A phenylalanine on a surface loop is the most distinctive residue of this site on an exonuclease domain-containing protein from Opitutae. Its ring lay between two helices of the starting design, a minibinder of 92 residues. Every structure here was computed, and every verdict on binding is a prediction from a modelled interface, with nothing measured.

Target: MHLIIDTETTGLTPLSFVTERNYKQWPRMIQIAWRLADEASIKVDHSALIRPIGFQIPYRAMRIHGITQQQAEKEGKDLQKQLEALNKDMHDADSIIAHNLNFDLGILQSEAIRIDCPLTFPKKRYCTAYMGQAYLRKEKKERLADFPSLSAVHKELLGSDYEPKHDALHDVIACAKVFEELRRLGYAK

Starting binder: MRSELQRLYDRVARLLRELAEQNPSFQPVFMQIRKAYNSVINPGRPITDDELEDLYEQFKSAALFFDEDEVTPEFKEAYKELLAALEERARR

Modelled complex:
């Protein structure tokens, strides 16, 4: 069982590790999506906007992900209930996967601390940005200074254009396909 | 005791740098660990209890950011020793 996750937020994370003392420096989560699946079946596909209690979504963040303050206020779900649902599904997972995973783990942990809702992450952790970089360096002989985008890795591995649609579940589905191909090619240890 | 902490950190930093050279996914973790240590440990002044506790909490949290299967047994042992030393000093 794998859990593939994606988050949308109000900004970039600090370079420090999130703690009880510094969690307020982290951006706020405004959308969460995840898939719980194995090679044979999808058990869970989940997506939710998060109600922005006590903060405003910056215009520059809205331009990236398309989520307006009004939409998040109208359609957003309770943060605690979403973290509890995630934690339940993470219990059934052997691994957690994301594109640039440390970003998502930091965001999730900062929100967990903020509302006193402890999370238990799966022990196996895979980053499709890192795995994709390793693939491109080894198999395509590319010199990469930065992690590749999900779109770039998807195109190289699957031969098709991936167009982001401002839907976190759509990004989770793309990340899941990329992860499975990278695992098949021997890049998941 | 501070001399011991520095020796433990230097071992961890060396091992993590070697990991980051072979596996670029460790570069962000290495930078974060180094920044956290250097922001607290200053040879020109004593460490406060708050700074020591913050360093312990950050290094405890850092385990969220690396996979046990992608590190060496030597690194795991070194990191465990460093955490234990930080915990002991933070509880005083």
């Amino acid at each position: 069982m794998h859990l593939i996750i994606d988050t949308e937020t109000t900004g970039l994370t600090p370079l420090s590790f999130v703690t009880e003392r510094n969690y307020k420096q982290w951006p706020r989560m405004i959308q969460i999506a995840w898939r719980l699946a194995d090679e044979a079946s999808i058990k869970v596909d989940h997506s939710a906007l998060i109600r922005p209690i006590g903060f405003q979504i910056p215009y520059r963040a809205m331009r990236i992900h398309g989520i307006t303050q009004q939409q998040a206020e109208k359609e957003g779900k309770d943060l605690q209930k979403q973290l509890e649902a995630l934690n339940k599904d993470m219990h059934d997972a052997d691994s957690i996967i994301a594109h640039n995973l440390n970003f998502d783990l930091g965001i999730l942990q900062s929100e967990a601390i903020r509302i006193d809702c402890p999370l238990t992450f799966p022990k196996k952790r895979y980053c499709t940005a890192y795995m994709g970089q390793a693939y491109l360096r080894k198999e395509k002989k590319e010199r990469l200074a930065d992690f590749p985008s999900l779109s770039a890795v998807h195109k190289e591995l699957l031969g098709s254009d991936y167009e982001p649609k401002h839907d976190a579940l759509h990004d989770v589905i793309a990340c899941a396909k990329v992860f499975e191909e990278l695992r098949r090619l021997g890049y998941a240890k | 005791m501070r001399s011991e902490l520095q020796r433990l950190y230097d071992r961890v930093a060396r091992l993590l740098r070697e990991l980051a050279e072979q596996n670029p996914s460790f570069q962000p973790v290495f930078m974060q660990i180094r920044k956290a240590y250097n922001s607290v440990i200053n040879p020109g002044r004593p460490i406060t209890d708050d700074e020591l506790e913050d360093l312990y909490e950050q290094f405890k949290s850092a385990a969220l950011f690396f996979d046990e299967d992608e590190v060496t047994p030597e690194f795991k042992e070194a990191y465990k020793e460093l955490l234990a030393a930080l915990e002991e000093r933070a509880r005083r």

That phenylalanine, the target's F17, met Q32 and I33 from the binder's second helix and Q58, A62 and F65 from its third. The third helix also ran past the target's T19 and R21 and reached a patch around L105, Q109 and F121. Each step made its swaps in the reference, the best binder so far.

## Step 1: E57→K and Q58→M

Both binder residues lay against the target's T19, and Q58 also touched F17 and hydrogen-bonded to its backbone. With these swaps, the binder was predicted to hold the target far less firmly. No reliable bound arrangement emerged. Methionine cannot replace the amide's hydrogen bond, and lysine brought positive charge near the target's R21, so either could have been responsible.

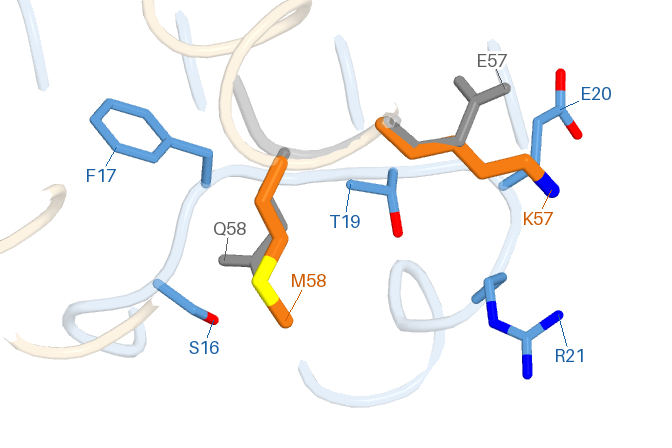
E57→K and Q58→M laid onto the reference pose near F17, T19 and R21, with old side chains gray, new ones orange and target residues blue. These views use one predicted model apiece and draw its polar contacts as dashes; the text follows the consensus of the predictions, so the two can differ.

## Step 2: S25→N and A62→G

The binder's S25 rested on the target's Y130, and A62 on F17. It would seem that the pair left predicted affinity about where it was. N25 met the target's Y126 and hydrogen-bonded to the backbone of C127, while G62 only grazed F17 and the binder's Q32 lost its bond to the S16 backbone. Gains and losses may have cancelled. The reference stayed.

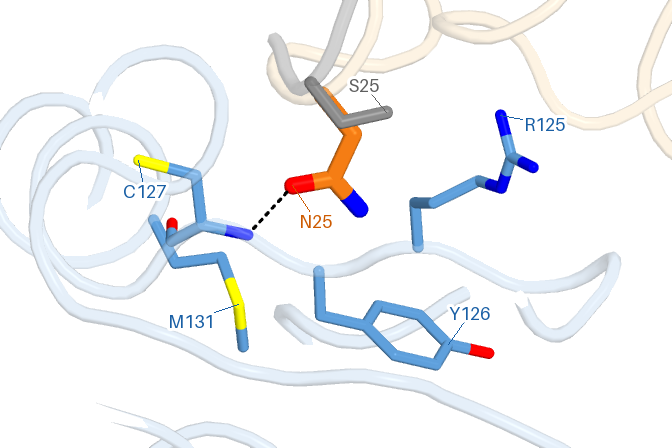
S25→N beside the target's Y126 and C127, with the old binder laid onto the new pose.

## Step 3: Q32→A and Y37→E

The binder's Q32 touched the target's L15 and F17 and hydrogen-bonded to the backbone of L15 and S16; Y37 had no lasting partner. As far as modelled binding went, the combination was highly detrimental. It gave no credible complex. Alanine lacks both the reach and the amide of glutamine, which made Q32→A the likelier cause, although Y37→E could have unsettled the binder itself.

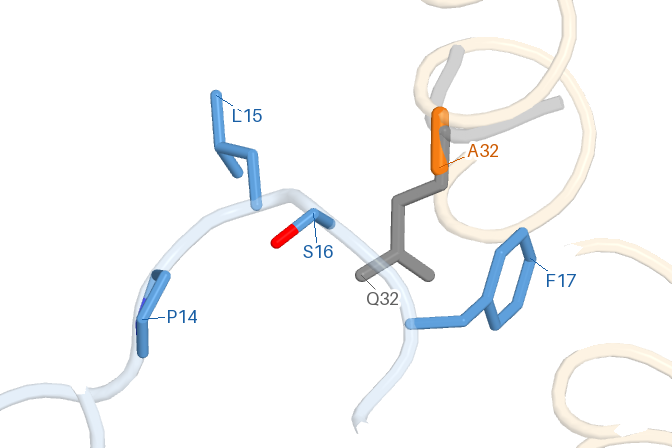
Q32→A laid onto the reference pose beside the target's L15, S16 and F17.

## Step 4: Q58→N, L64→F and F65→Y

In the third helix, Q58 met the target's F17 and T19, L64 met Q109 and F121, and F65 lay among F17, N102, L105 and G106. The variant brought no real gain or loss in predicted binding and was set aside. N58 kept the bond to the F17 backbone but lost T19. F64 lost its packing while retaining a backbone bond to R125, and Y65 kept F17 and L105. New hydrogen bonds, from the Y65 backbone to R125 and from the binder's Q27 to Y130, perhaps compensated.

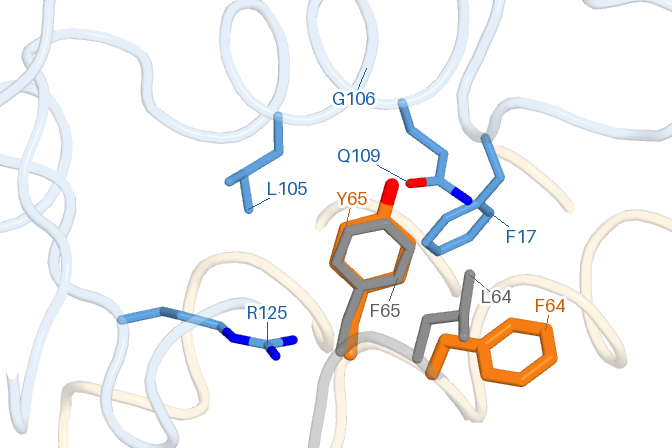
L64→F and F65→Y near the target's F17, L105, Q109 and R125, with the old binder laid onto the new pose.

## Step 5: S25→T and F65→Y

These swaps replaced the binder's serine against the target's Y130 and its ring between F17 and the helix bearing L105. With both, the binder was expected to hold the target about as firmly, and the reference stood. T25 still touched Y130, and Y65 kept F17, N102 and L105, though not G106. Preserving the aromatic ring apparently preserved most of its role.

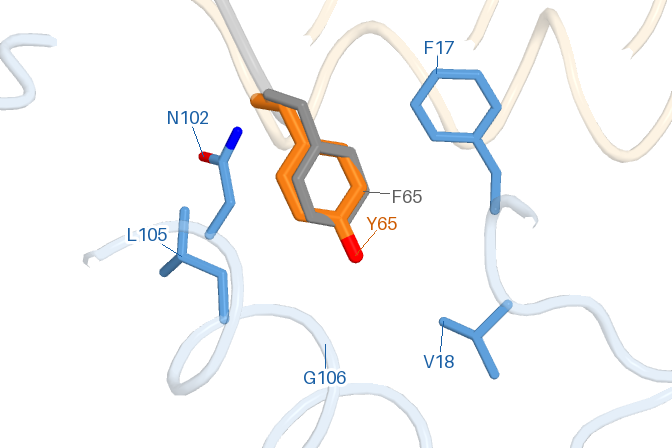
F65→Y among the target's F17, N102, L105 and G106.

## Step 6: K35→I and E53→L

The binder's K35 only brushed the target's L15, and E53 scarcely reached R21. It would seem that these swaps left predicted affinity higher, and the variant became the reference. L53 now lay against R21, while I35 still made only slight contact with L15. Arginine has a hydrocarbon stem on which leucine can rest, a plausible source of the gain, though neither swap was tested alone.

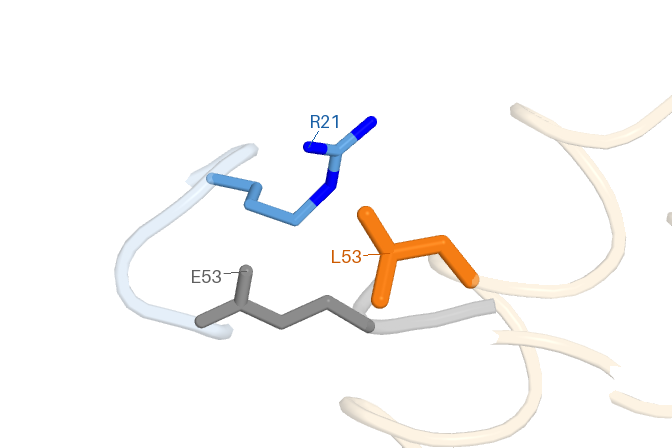
E53→L beside the target's R21.

## Step 7: Q27→D, I33→Y and Q58→N

The binder's Q27 had no consistent partner, whereas I33 and Q58 both touched the target's F17, with Q58 also bonded to its backbone. For computed binding, this set was strongly detrimental. No dependable pose was found. Since N58 had been tolerated in step 4, suspicion fell on the new charge at 27 or the tyrosine at 33, but the combination may also have mattered.

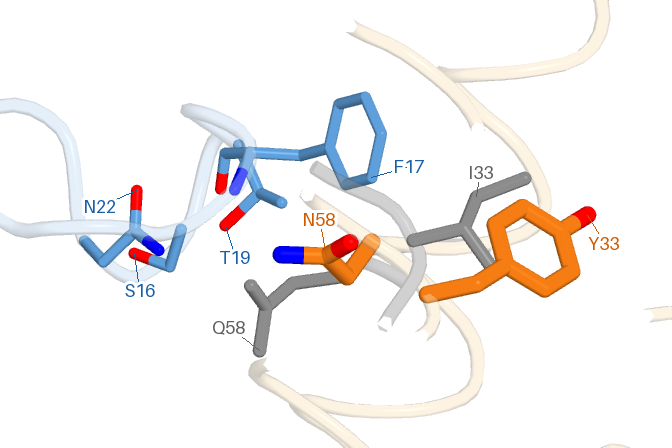
Q58→N and I33→Y laid onto the reference pose around the target's S16, F17 and T19.

## Step 8: I33→W and Q58→R

Again the swaps concerned the binder's I33, against the target's F17, and Q58, against F17 and T19. This variant was a keeper, predicted to bind far better, and it became the reference. W33 lay on F17, while R58 hydrogen-bonded to S16 and touched T19. Elsewhere, the binder's D67 formed a salt bridge with K123, and D54 took over from E57 in packing against R21. Tryptophan's broad face probably suited the target's ring, but the credit belonged to the pair.

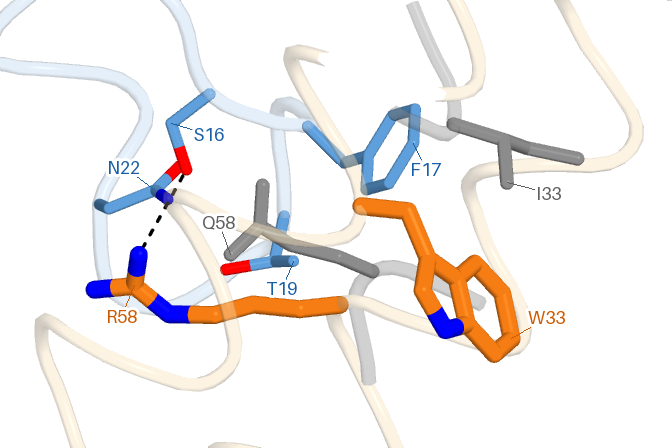
I33→W and Q58→R around the target's S16, F17 and T19.

## Step 9: E57→Q and A62→P

The binder's E57 touched the target's T19 and formed a salt bridge with R21; A62 sat against F17. With these swaps, the modelled binder held the target much less firmly. It found no convincing position. Glutamine removed the bridging charge, and proline tends to break a helix, here one central to the interface. Either might have sufficed.

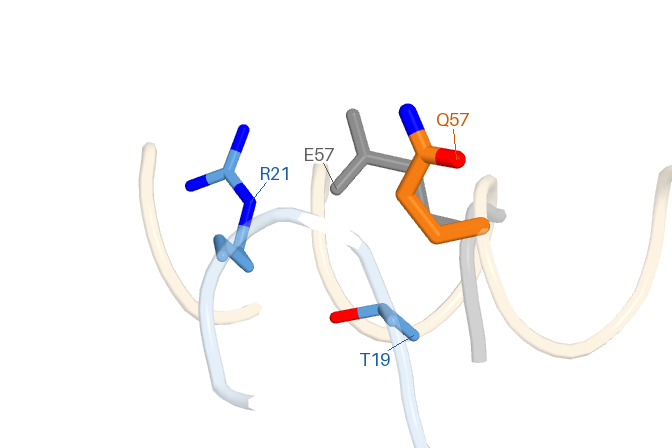
E57→Q laid onto the reference pose near the target's T19 and R21.

## Step 10: P28→V and L82→I

The binder's P28, in the second helix, grazed the target's N102; L82, in the fourth, had no steady contact. It would seem that the pair left predicted affinity far lower. V28 gained packing on N102, C127 and Y130, and a few other contacts appeared, but the binder's W33 lost F17, I35 lost L15 and D54 lost R21. The second helix may have shifted, giving up more valuable contacts than it gained. I82 stayed clear of the target, though an internal effect remained possible.

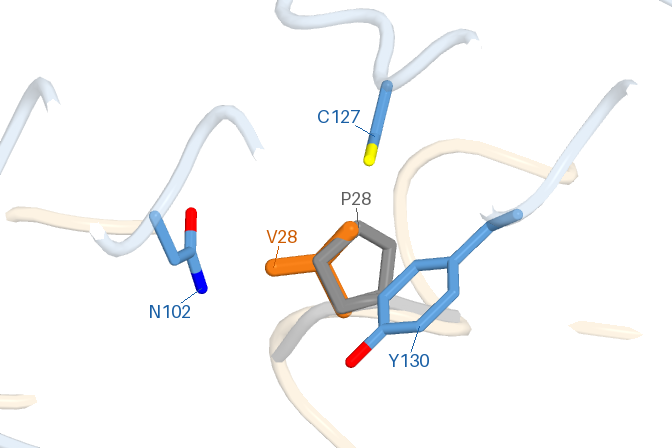
P28→V near the target's N102, C127 and Y130, with the old binder laid onto the new pose.

## Step 11: P24→V, M31→K and E68→D

All three binder residues were peripheral, lightly touching the target's Y130, L15 and K123 respectively. As far as predicted binding went, the swaps were markedly detrimental. V24 skimmed Y130, M131, A134 and Y187, K31 and D68 had no steady partners, and the binder's Q27 came to rest on Y130. These small changes in contact did not explain so large a loss.

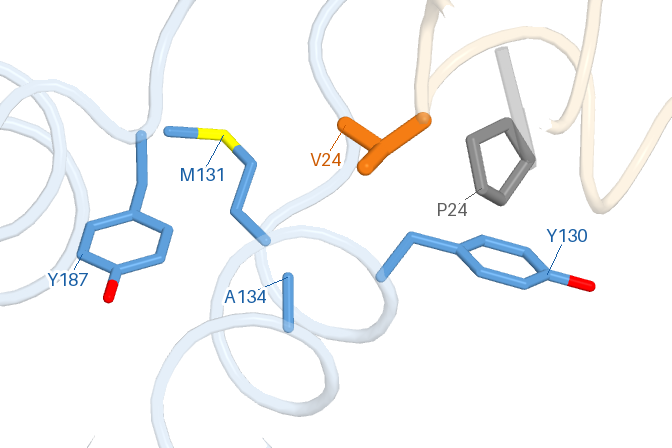
P24→V near the target's Y130, M131, A134 and Y187.

## Step 12: R58→D and F59→I

The binder's R58 hydrogen-bonded to the target's S16 and touched T19, while F59 just reached F17. The variant was dropped, with far worse binding predicted. No trustworthy complex formed. Aspartate is short and cannot donate arginine's hydrogen bond, and isoleucine removed a ring that may have braced the binder's helices beside F17.

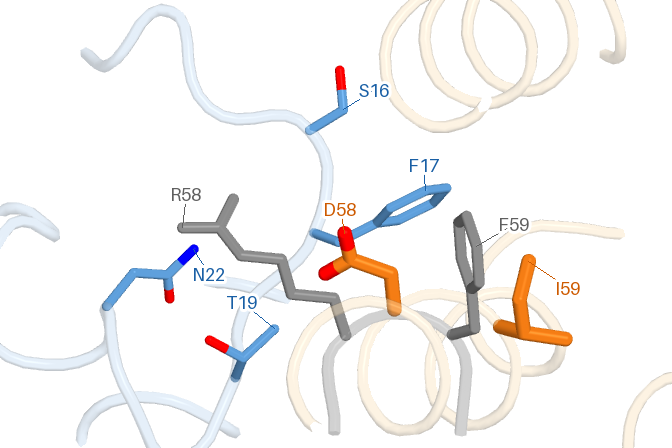
R58→D and F59→I near the target's S16, F17 and T19.

## Step 13: Q32→I and F66→L

The binder's Q32 lay on the target's L15 and F17 and bonded to the S16 backbone; F66, in a loop, brushed R125. With this pair, the binder was expected to grip the target far less firmly. Its placement became uncertain. As in step 3, losing the amide at 32 accompanied a large loss, suggesting that hydrocarbon alone could not substitute, although a second swap again clouded the inference.

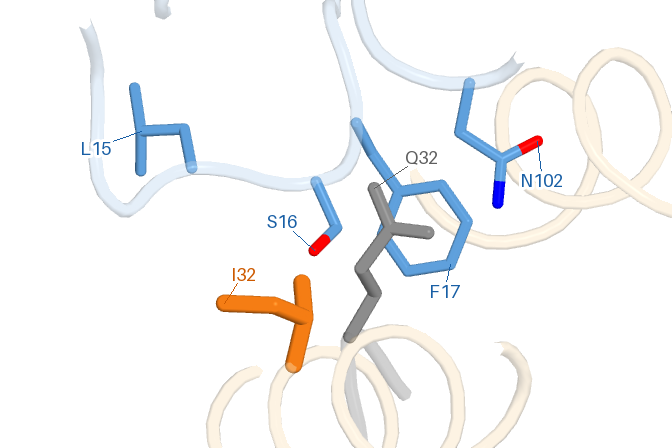
Q32→I among the target's L15, S16, F17 and N102.

## Step 14: F59→I and F65→M

The binder's F59 was at the edge of the target's F17, and F65 lay among F17, N102, L105 and G106. It would seem that replacing both rings left computed affinity much lower. No reliable pose remained. Flexible methionine may have filled the space less well than phenylalanine or tyrosine. However, F59→I had also been present in step 12 and could account for both losses.

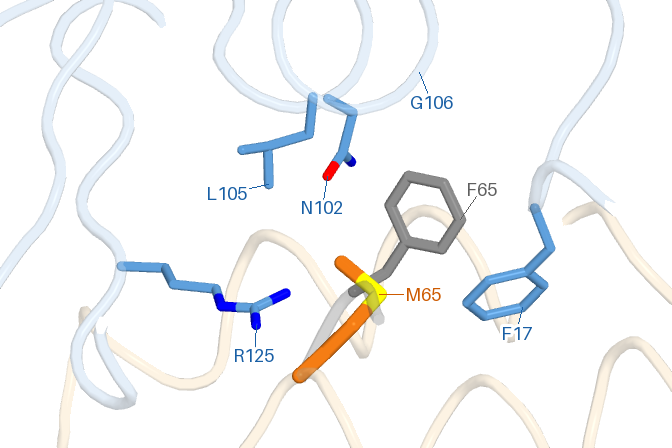
F65→M among the target's F17, N102, L105 and G106.

## Step 15: I35→F, R58→Q and L64→I

The binder's I35 touched the target's L15, R58 met S16 and T19, and L64 lay against L105, Q109 and F121. For predicted binding, the set was beneficial, and it became the reference. F35 covered both L15 and S16, and the restored Q58 regained F17 and its backbone bond. I64 kept Q109, F121 and the backbone bond to R125, but not L105. The binder's P28 and L53 gained packing on N102 and R21, while Q32 lost its bond to the S16 backbone. Fuller coverage of the loop may have helped, and arginine at 58 was evidently dispensable.

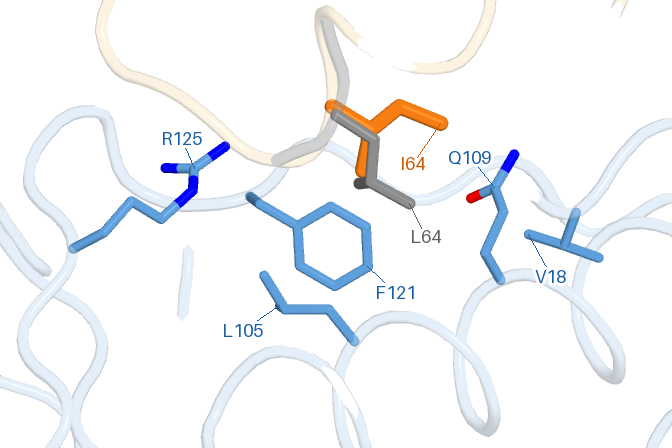
L64→I near the target's L105, Q109, F121 and R125.

## Step 16: D54→A, I64→T and F66→E

The binder's D54 lay against the target's R21, I64 met Q109 and F121 with its backbone bonded to R125, and F66 grazed R125. This variant was discarded, its predicted binding far worse. The model could not place it with confidence. Alanine removed an acid beside R21, while threonine and glutamate replaced two hydrophobic side chains with polar ones. Any of these could have contributed.

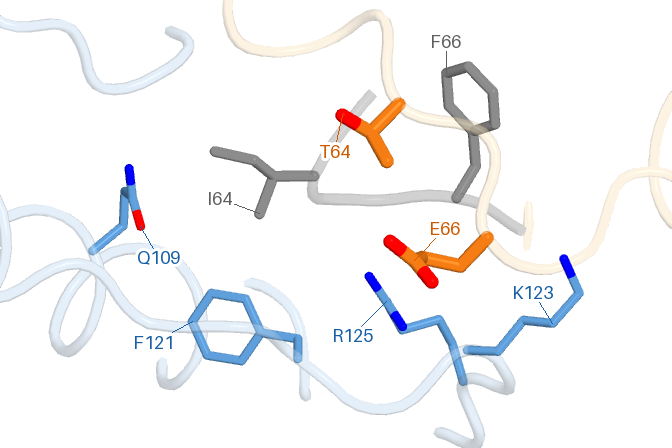
I64→T and F66→E laid onto the reference pose near the target's Q109, F121, K123 and R125.

## What the target wanted

The best design came from step 15. It differed from the start by I33→W, K35→F, E53→L and L64→I, and was predicted to bind far better, through a confidently modelled interface.

Final binder: MRSELQRLYDRVARLLRELAEQNPSFQPVFMQWRFAYNSVINPGRPITDDELLDLYEQFKSAAIFFDEDEVTPEFKEAYKELLAALEERARR

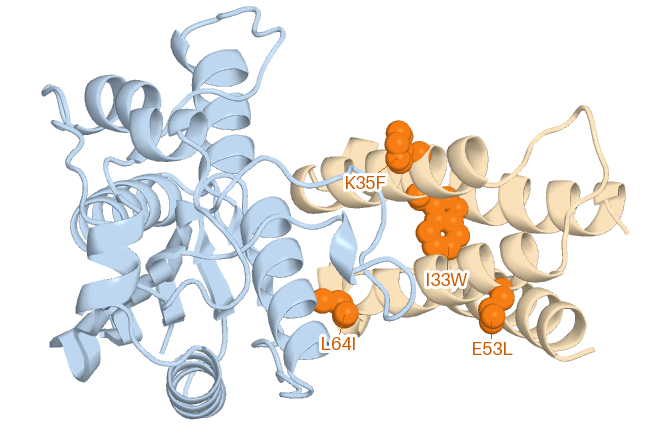
The final complex, with the target pale blue, the binder pale orange and side chains that differ from the start as orange spheres.

The predictions favored enclosing the target's F17 with the binder's W33, F59 and F65 and the small A36 and A62. Tyrosine was tolerated at 65. They also favored hydrogen-bonding side chains beside that ring: Q32, finally bonded to the target's N102, Q58 or R58 against the loop, and S61 bonded to the V18 backbone.

Around this center, the preferred binder offered an aromatic at 35 for the target's L15 and S16, leucine at 53 for R21, and a branched hydrocarbon at 64 for Q109 and F121. Acids faced the target's basic residues, with D54 and E57 at R21, and D67 and D69 at K123.

The predictions disfavored variants that removed hydrogen-bond donors at 32 or 58, the acids at 54 or 57, the rings at 59, 65 or 66, or the prolines at 24 or 28, as well as the one that put proline into the third helix. Because swaps always came in groups, each of these preferences remained an inference.